Swapping side chains in a nanobody against a Brevibacillus protein

The target is an NAD-dependent epimerase/dehydratase family protein from Brevibacillus.

Target sequence: MGFRQDLLPIQTKFMRELHINHIIVRFGPVYGKNSNGLWDKRTSAMMQQLGEGKEMVRTSNLYKSFIHVEDLAAALHELVDSEYTGTIHLGPSEKESYYSFHWKMAGMLGLNQELIKDNQLAPDEARKLGIPLDTSLDTTIARRMLTRSFRQTSR

Starting nanobody, numbered sequentially rather than by an antibody scheme: QVQLVESGGGSVQAGGSLRLSCAASGSILSFSAVGWFRQAPGKEREGVAALIIDIEQPYYADSVKGRFTVSLDNAKNTVYLQMNSLKPEDTALYYCAARRRSISGPLKPERYDYWGQGTQVTVSA

Predicted structure:
Amino acid sequence: MGFRQDLLPIQTKFMRELHINHIIVRFGPVYGKNSNGLWDKRTSAMMQQLGEGKEMVRTSNLYKSFIHVEDLAAALHELVDSEYTGTIHLGPSEKESYYSFHWKMAGMLGLNQELIKDNQLAPDEARKLGIPLDTSLDTTIARRMLTRSFRQTSR
Amino acid sequence: QVQLVESGGGSVQAGGSLRLSCAASGSILSFSAVGWFRQAPGKEREGVAALIIDIEQPYYADSVKGRFTVSLDNAKNTVYLQMNSLKPEDTALYYCAARRRSISGPLKPERYDYWGQGTQVTVSA
Repeated sequence: MGFRQDLLPIQTKFMRELHINHIIVRFGPVYGKNSNGLWDKRTSAMMQQLGEGKEMVRTSNLYKSFIHVEDLAAALHELVDSEYTGTIHLGPSEKESYYSFHWKMAGMLGLNQELIKDNQLAPDEARKLGIPLDTSLDTTIARRMLTRSFRQTSR
Repeated sequence: QVQLVESGGGSVQAGGSLRLSCAASGSILSFSAVGWFRQAPGKEREGVAALIIDIEQPYYADSVKGRFTVSLDNAKNTVYLQMNSLKPEDTALYYCAARRRSISGPLKPERYDYWGQGTQVTVSA
């Protein structure tokens, strides 16, 4: 097994990285249900807070490529069987902010979206803190070479 | 109304470890950041560690880097500060604080709106 999980780089904590054979696979935050039907940690926390009528804050100018766990698993399975070498980015073609993603997820789950409030991180302070505002991924290679598609949260 | 309650303080010998907990009456996810601050007698309150909540990005004062770790447990609605390799210079009253505003200046106490009462940490030589 060619996994080197200690290679999730400090400077790229905003994305995940897996090493499979001679492939470096990068992806954003993973969401979805596990085999027991339980939502990922981040979605579960949102459901609990909104279900209790509590507000939550999400940043509207921090962008990621949120990837569904089933789409990730399917893409990894296809890659293991491929002859691809090099770096590949997995995820949907359109980016989402943390705010936009959770707002849409709440709507899909029948929760009160108005409880999700946005804020922004000033660009000069983001730079000072070492926080890249846009860590979304260019997934062009994956779309060209894999048969699997990656679902969007755009509703 | 937000209430923050620290726990886990106490006395320990130099080189020892303590874990502080910060529990909130409201959702931790409603904050943009949670920080740990400390104040020794006769000194100004200073930032120790902070966590930017939605991206779970930690920031540390230089004096504690590599020794302290801040983390979030969403299920318990709690932020932790793991303090290892404690030194007598770490002796202080430790405060948990939270904010909803922009995440700039994560270690600046003036940027935080909600404060706990503090928990004492004493490190003997």

Every structure and binding effect described here is computed, not measured.

Problem: What does I55R, in the binder's CDR2 loop, do to the starting design?

Solution: Predicted binding is reduced. Ile55 nestles against the target's Phe14, Leu62, Tyr98 and Ile131, while the mutant cannot be placed reliably. This hydrophobic patch probably suits a long, charged side chain poorly. The starting design remains the current lead.

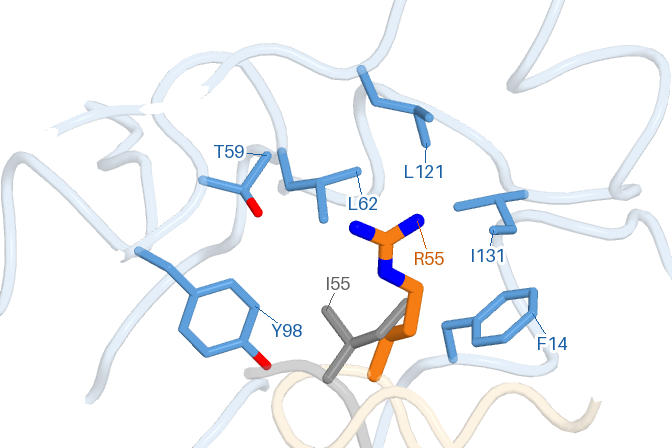
I55R is shown with the old side chain gray, the new one orange, and target residues, including Phe14, Leu62, Tyr98 and Ile131, blue. Each close-up shows one of several predicted models, with close polar atoms joined by dashes; the discussion ignores those that don't recur across predictions.

Problem: How does G105L, in CDR3, fare?

Solution: Predicted binding is essentially unchanged, and the swap is dropped. The Gly105 backbone hydrogen-bonds to target Glu125, which leucine only grazes, so the added bulk finds little to pack against.

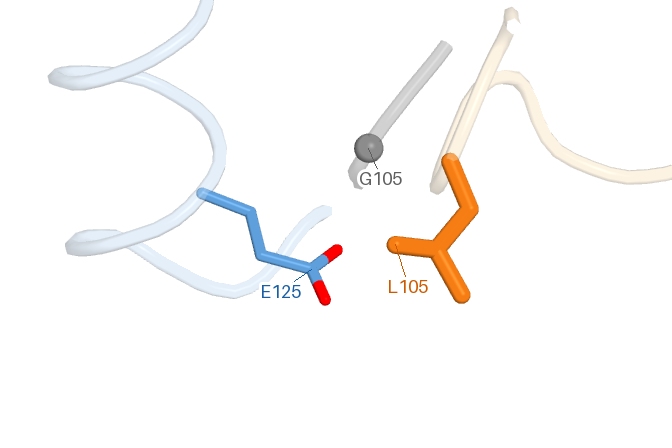
G105L appears beside target Glu125.

Problem: What follows from S104A, one position earlier?

Solution: Computed binding holds steady, so serine stays. Both side chains rest against target Glu125, suggesting that the hydroxyl contributes little.

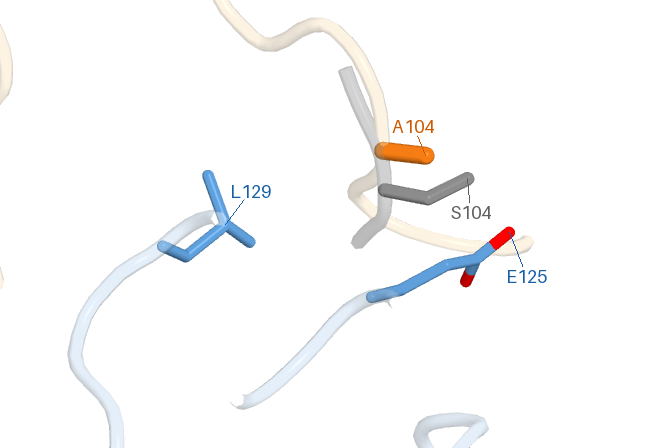
S104A is shown with target Glu125 and Leu129.

Problem: What is the effect of S27N, in CDR1?

Solution: It is expected to reduce affinity and is discarded. Ser27 hydrogen-bonds to target Gln49. The larger asparagine may not fit that geometry, though its modelled position is too uncertain to tell.

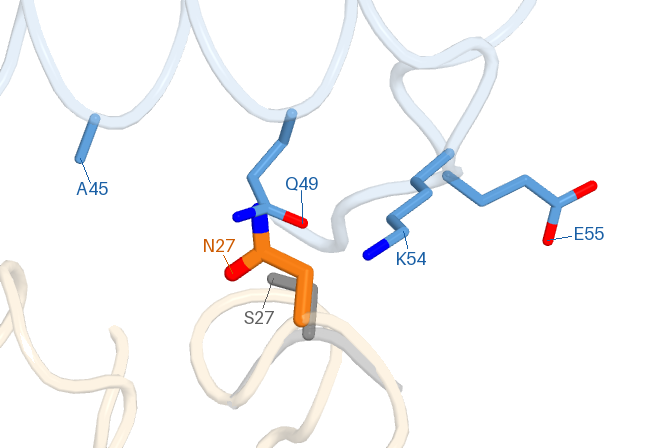
S27N, laid onto the earlier design's pose, is shown with target Ala45, Gln49, Lys54 and Glu55.

Problem: How does L29K, also in CDR1, compare with the current lead?

Solution: Computed binding goes down, and leucine is retained. Leu29 lies against target Ala45, whereas the mutant has no dependable placement. A charge may be unwelcome at this nonpolar contact.

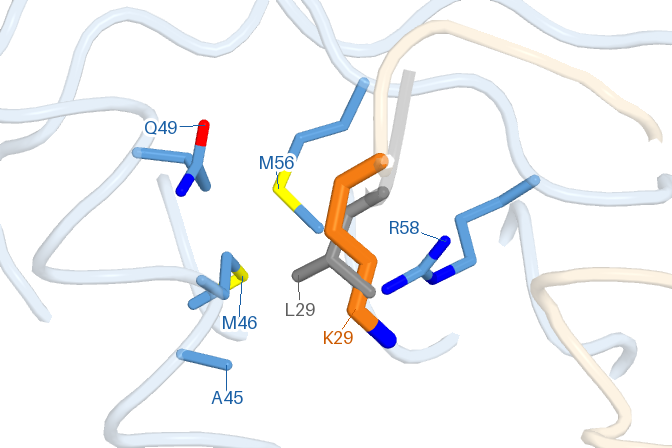
L29K appears near target Ala45, Gln49, Met56 and Arg58.

Problem: What happens with D54A, in CDR2?

Solution: Predicted binding is reduced, so aspartate stays. Asp54 leans on target Arg58 and hydrogen-bonds to Thr59, including its backbone. An alanine side chain cannot form such bonds, but without a trustworthy model of the mutant complex, the cause remains open.

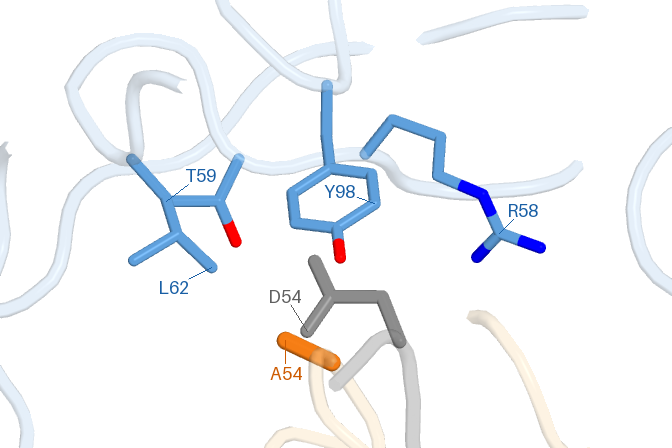
D54A is shown with target Arg58, Thr59, Leu62 and Tyr98.

Problem: What does S27D/E56R/Y59E, spanning CDR1 and CDR2, do?

Solution: The combination is expected to reduce affinity and is set aside. In the current lead, Ser27 bonds to target Gln49 and Glu56 skims target Lys41, while Tyr59 covers target Leu129 and Ile131 and hydrogen-bonds to the Leu129 backbone. The mutant finds no convincing arrangement. Trading a ring for a charge beside hydrophobic residues could be costly, but no single swap can be blamed.

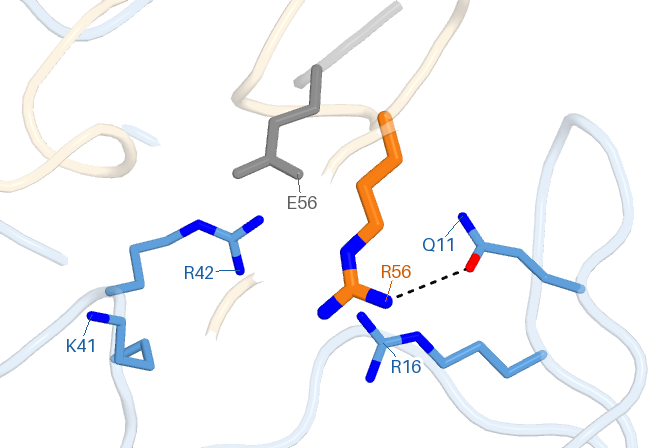
E56R appears with target Gln11, Arg16, Lys41 and Arg42.

Problem: How does L29Y/I52L/R100L, with a swap in each CDR, turn out?

Solution: Predicted binding is about the same, and none of these swaps is kept. Tyr29 retains target Ala45, reaches Lys41 and Arg42, and hydrogen-bonds through its backbone to Arg58. Binder position 52 still only brushes target Ile131, and position 100 trades a faint contact with target Asn119 for one with Val57. Binder Arg101 gains a salt bridge to target Glu55 and packing against Val57. The contacts do not explain why these additions bring no benefit.

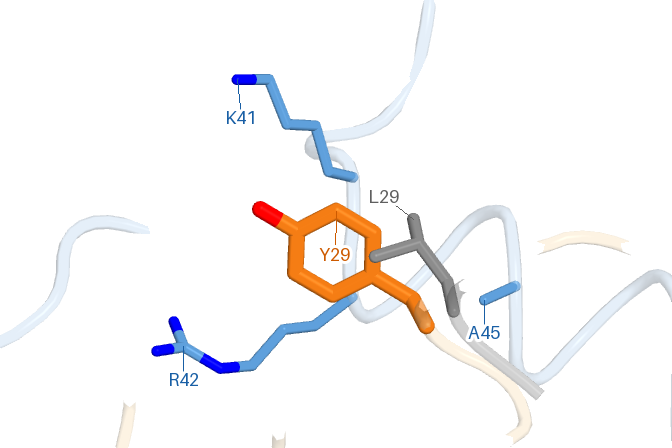
L29Y is shown with target Lys41, Arg42 and Ala45, with the old binder laid onto the new pose.

Problem: What comes of Q57Y/S104D/P106L, in CDR2 and CDR3?

Solution: Predicted binding is improved, and this mutant becomes the current lead. Gln57 rests on target Phe14 alone, whereas Tyr57 spans Lys13, Phe14 and Ile131 and hydrogen-bonds to the Leu129 backbone. Asp104 and Leu106 keep their predecessors' packing against target Glu125 and Leu129, respectively. Elsewhere, binder Leu29 gains target Gln49, and binder Tyr59 loses target Ile131. Tyrosine's broad ring and hydroxyl plausibly help, but the gain belongs to the three swaps together.

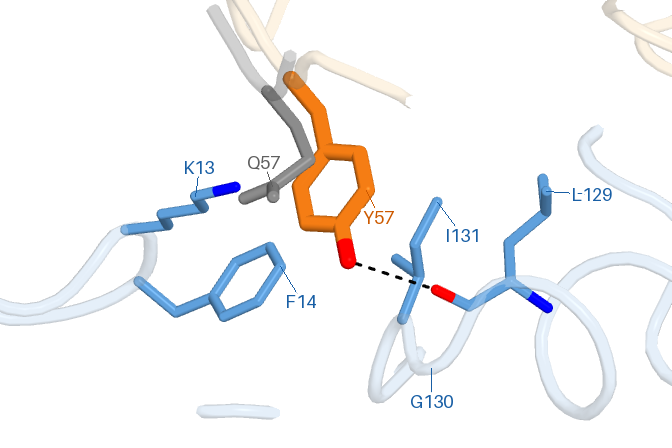
Q57Y appears among target Lys13, Phe14, Leu129, Gly130 and Ile131.

Problem: What does L29Q do in CDR1 of the current lead?

Solution: Computed binding stays level, and leucine remains. Leu29 now contacts target Ala45, Gln49 and Met56 and shares a backbone hydrogen bond with Val57. Glutamine gives up only Ala45 and adds a hydrogen bond to target Arg58, perhaps an even trade.

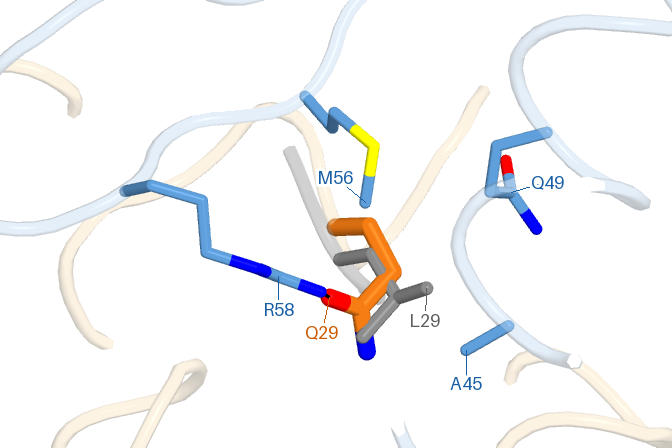
L29Q is shown with target Ala45, Gln49, Met56 and Arg58.

Problem: How does Y57D, in CDR2, fare?

Solution: Computed binding goes down, so tyrosine is kept. The mutant has no reliable fit to inspect, but a short, charged aspartate probably cannot replace the ring's coverage of target Lys13, Phe14 and Ile131, or reach the Leu129 backbone.

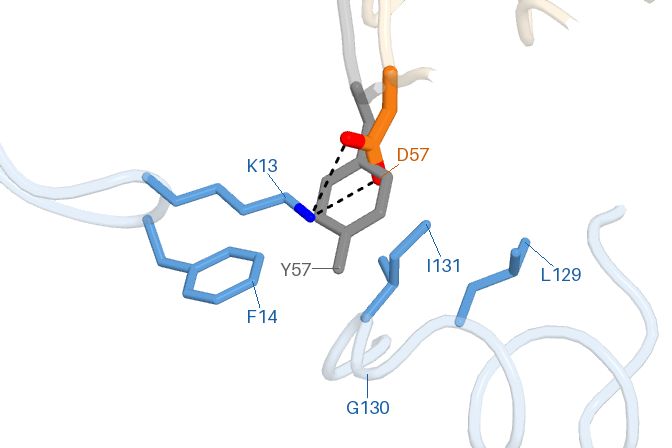
Y57D appears with target Lys13, Phe14, Leu129 and Ile131.

Problem: What is the effect of D54G, in the same loop?

Solution: Predicted binding is effectively unchanged, and the swap is not adopted. Asp54's hydrogen bonds to target Arg42 and Thr59 and its packing against Arg58 give way to glancing contacts with Arg42, Val57 and Arg58. Binder Asn74 also leaves target Ala45. Aspartate's bonds thus seem dispensable here, although alanine lowers predicted binding in the starting design. Glycine's flexibility or the changed background might account for the difference.

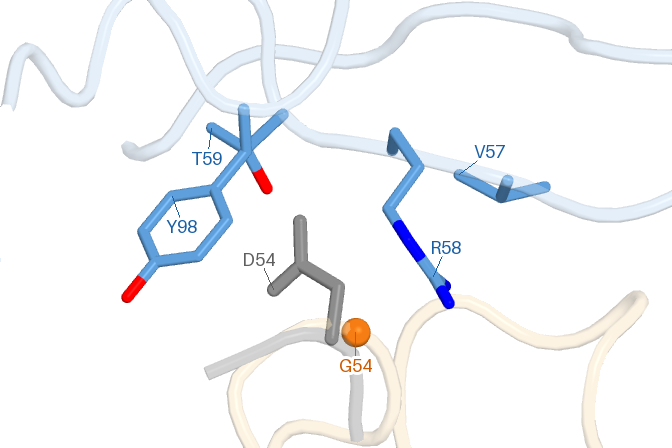
D54G is shown with target Val57, Arg58, Thr59 and Tyr98.

Problem: What happens with I103V, in CDR3?

Solution: Expected affinity is much the same, so isoleucine stays. Both branched side chains sit against target Leu121, and the extra carbon appears to matter little.

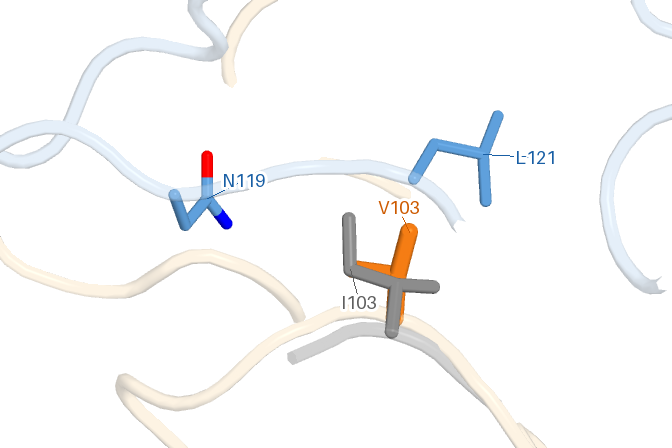
I103V appears beside target Asn119 and Leu121.

Problem: What does the CDR1 swap L29Y do on its own?

Solution: It leaves predicted binding about where it is and is not carried forward. Tyrosine preserves leucine's contacts with target Ala45, Gln49 and Met56 and the backbone bond to Val57, while binder Asn74 loses Ala45. The site seems to accommodate a ring without rewarding it.

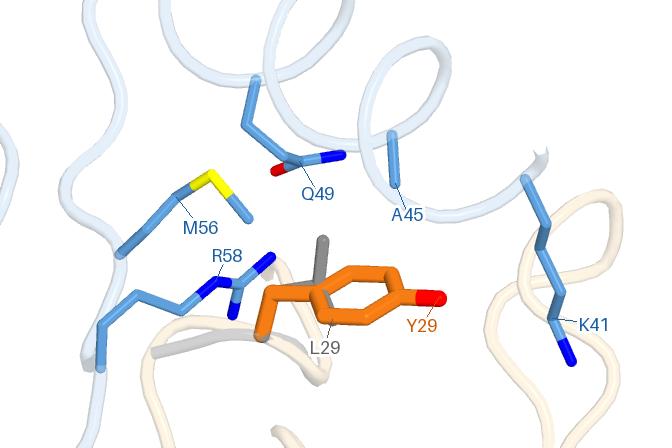
L29Y is shown with target Ala45, Gln49 and Met56.

Problem: How does the neighbouring swap S30P compare?

Solution: It is expected to reduce affinity, and serine is retained. Both residues lightly touch target Glu55, Met56 and Val57, with proline also grazing Gln49, so the contacts offer no clear explanation. Proline's rigid ring may strain the loop beside binder Leu29's backbone bond.

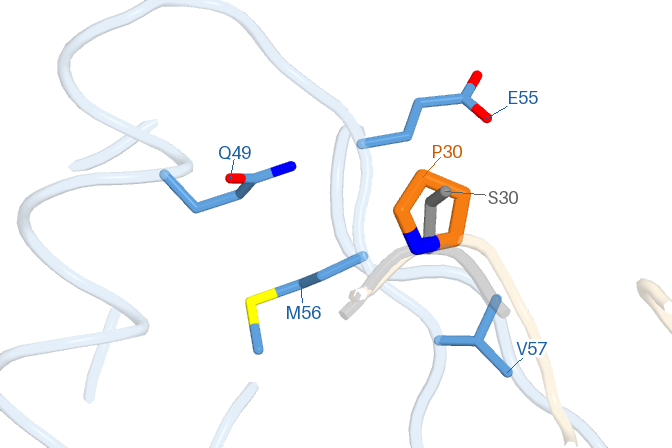
S30P appears with target Gln49, Glu55, Met56 and Val57.

Problem: What follows from S102R, in CDR3?

Solution: Computed binding goes up, making this mutant the current lead. Ser102 hardly reaches target Asn119 and Gln120, whereas Arg102 hydrogen-bonds through its backbone to Asn119 and lies against Ala122. Binder Leu29 and Asn74 both lose target Ala45. No salt bridge appears, so the benefit may come from better seating of the loop rather than from charge.

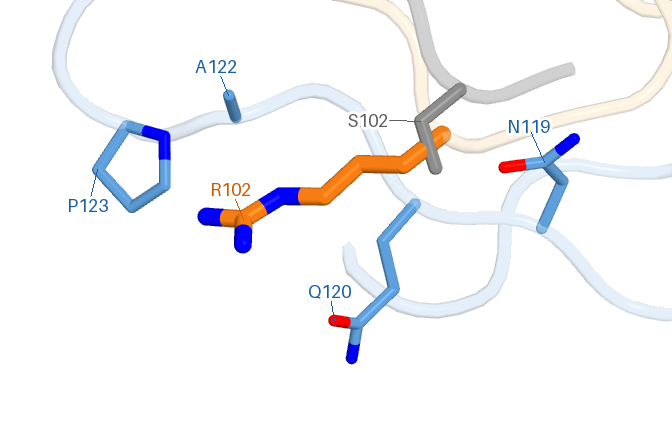
S102R is shown with target Asn119, Gln120, Ala122 and Pro123.

Problem: What does I52F, in CDR2, do?

Solution: Predicted binding is greatly improved, and the swap is kept. Ile52 only skims target Leu121, Leu129 and Ile131, while Phe52 presses against Thr59, Leu62, Leu121 and Ile131. Binder Asp54 also gains salt bridges to target Arg42 and Arg58. The ring probably fills a largely hydrophobic hollow that isoleucine, like leucine in the earlier triple mutant, leaves open.

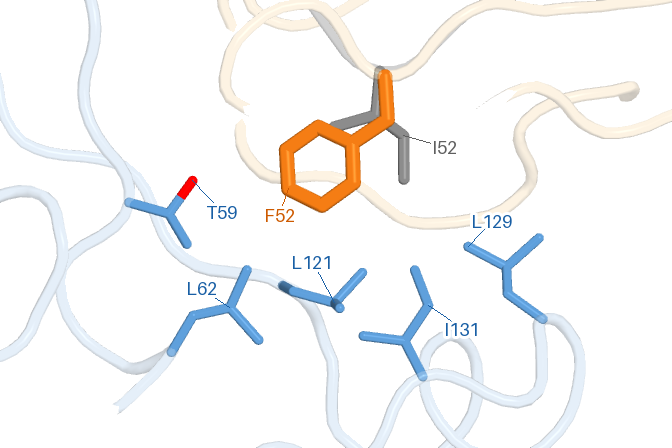
I52F appears among target Thr59, Leu62, Leu121, Leu129 and Ile131.

The best design overall carries I52F/Q57Y/S102R/S104D/P106L. Its interface is modelled with confidence, and its predicted binding is far better than that of the starting nanobody.

Final sequence: QVQLVESGGGSVQAGGSLRLSCAASGSILSFSAVGWFRQAPGKEREGVAALFIDIEYPYYADSVKGRFTVSLDNAKNTVYLQMNSLKPEDTALYYCAARRRRIDGLLKPERYDYWGQGTQVTVSA

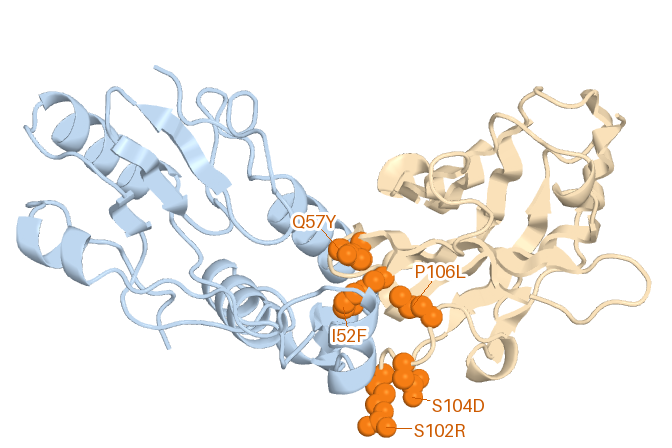
The whole final complex is shown with the target pale blue, the binder pale orange, and side chains that differ from the start as orange spheres.

The predictions favor a binder whose CDR2 covers the target's hydrophobic surface around Phe14, Leu62, Tyr98, Leu121, Leu129 and Ile131. That means an aromatic ring at binder position 52, a nonpolar side chain at 55 and tyrosine at 57, with Tyr59 alongside. Binder Asp54 complements target Arg42 and Arg58, although glycine is tolerated there before Phe52 is introduced.

In CDR3, the predictions favor arginine at 102, in a loop that forms backbone hydrogen bonds along target Asn119 to Glu125, and accept either isoleucine or valine at 103. In CDR1, they favor keeping serine at 27 and 30, while leucine, glutamine and tyrosine all serve at 29. The swaps to avoid are those that place arginine at 55, aspartate at 57 or lysine at 29, each a charge near nonpolar surface, along with S27N, S30P, D54A and the combination S27D/E56R/Y59E.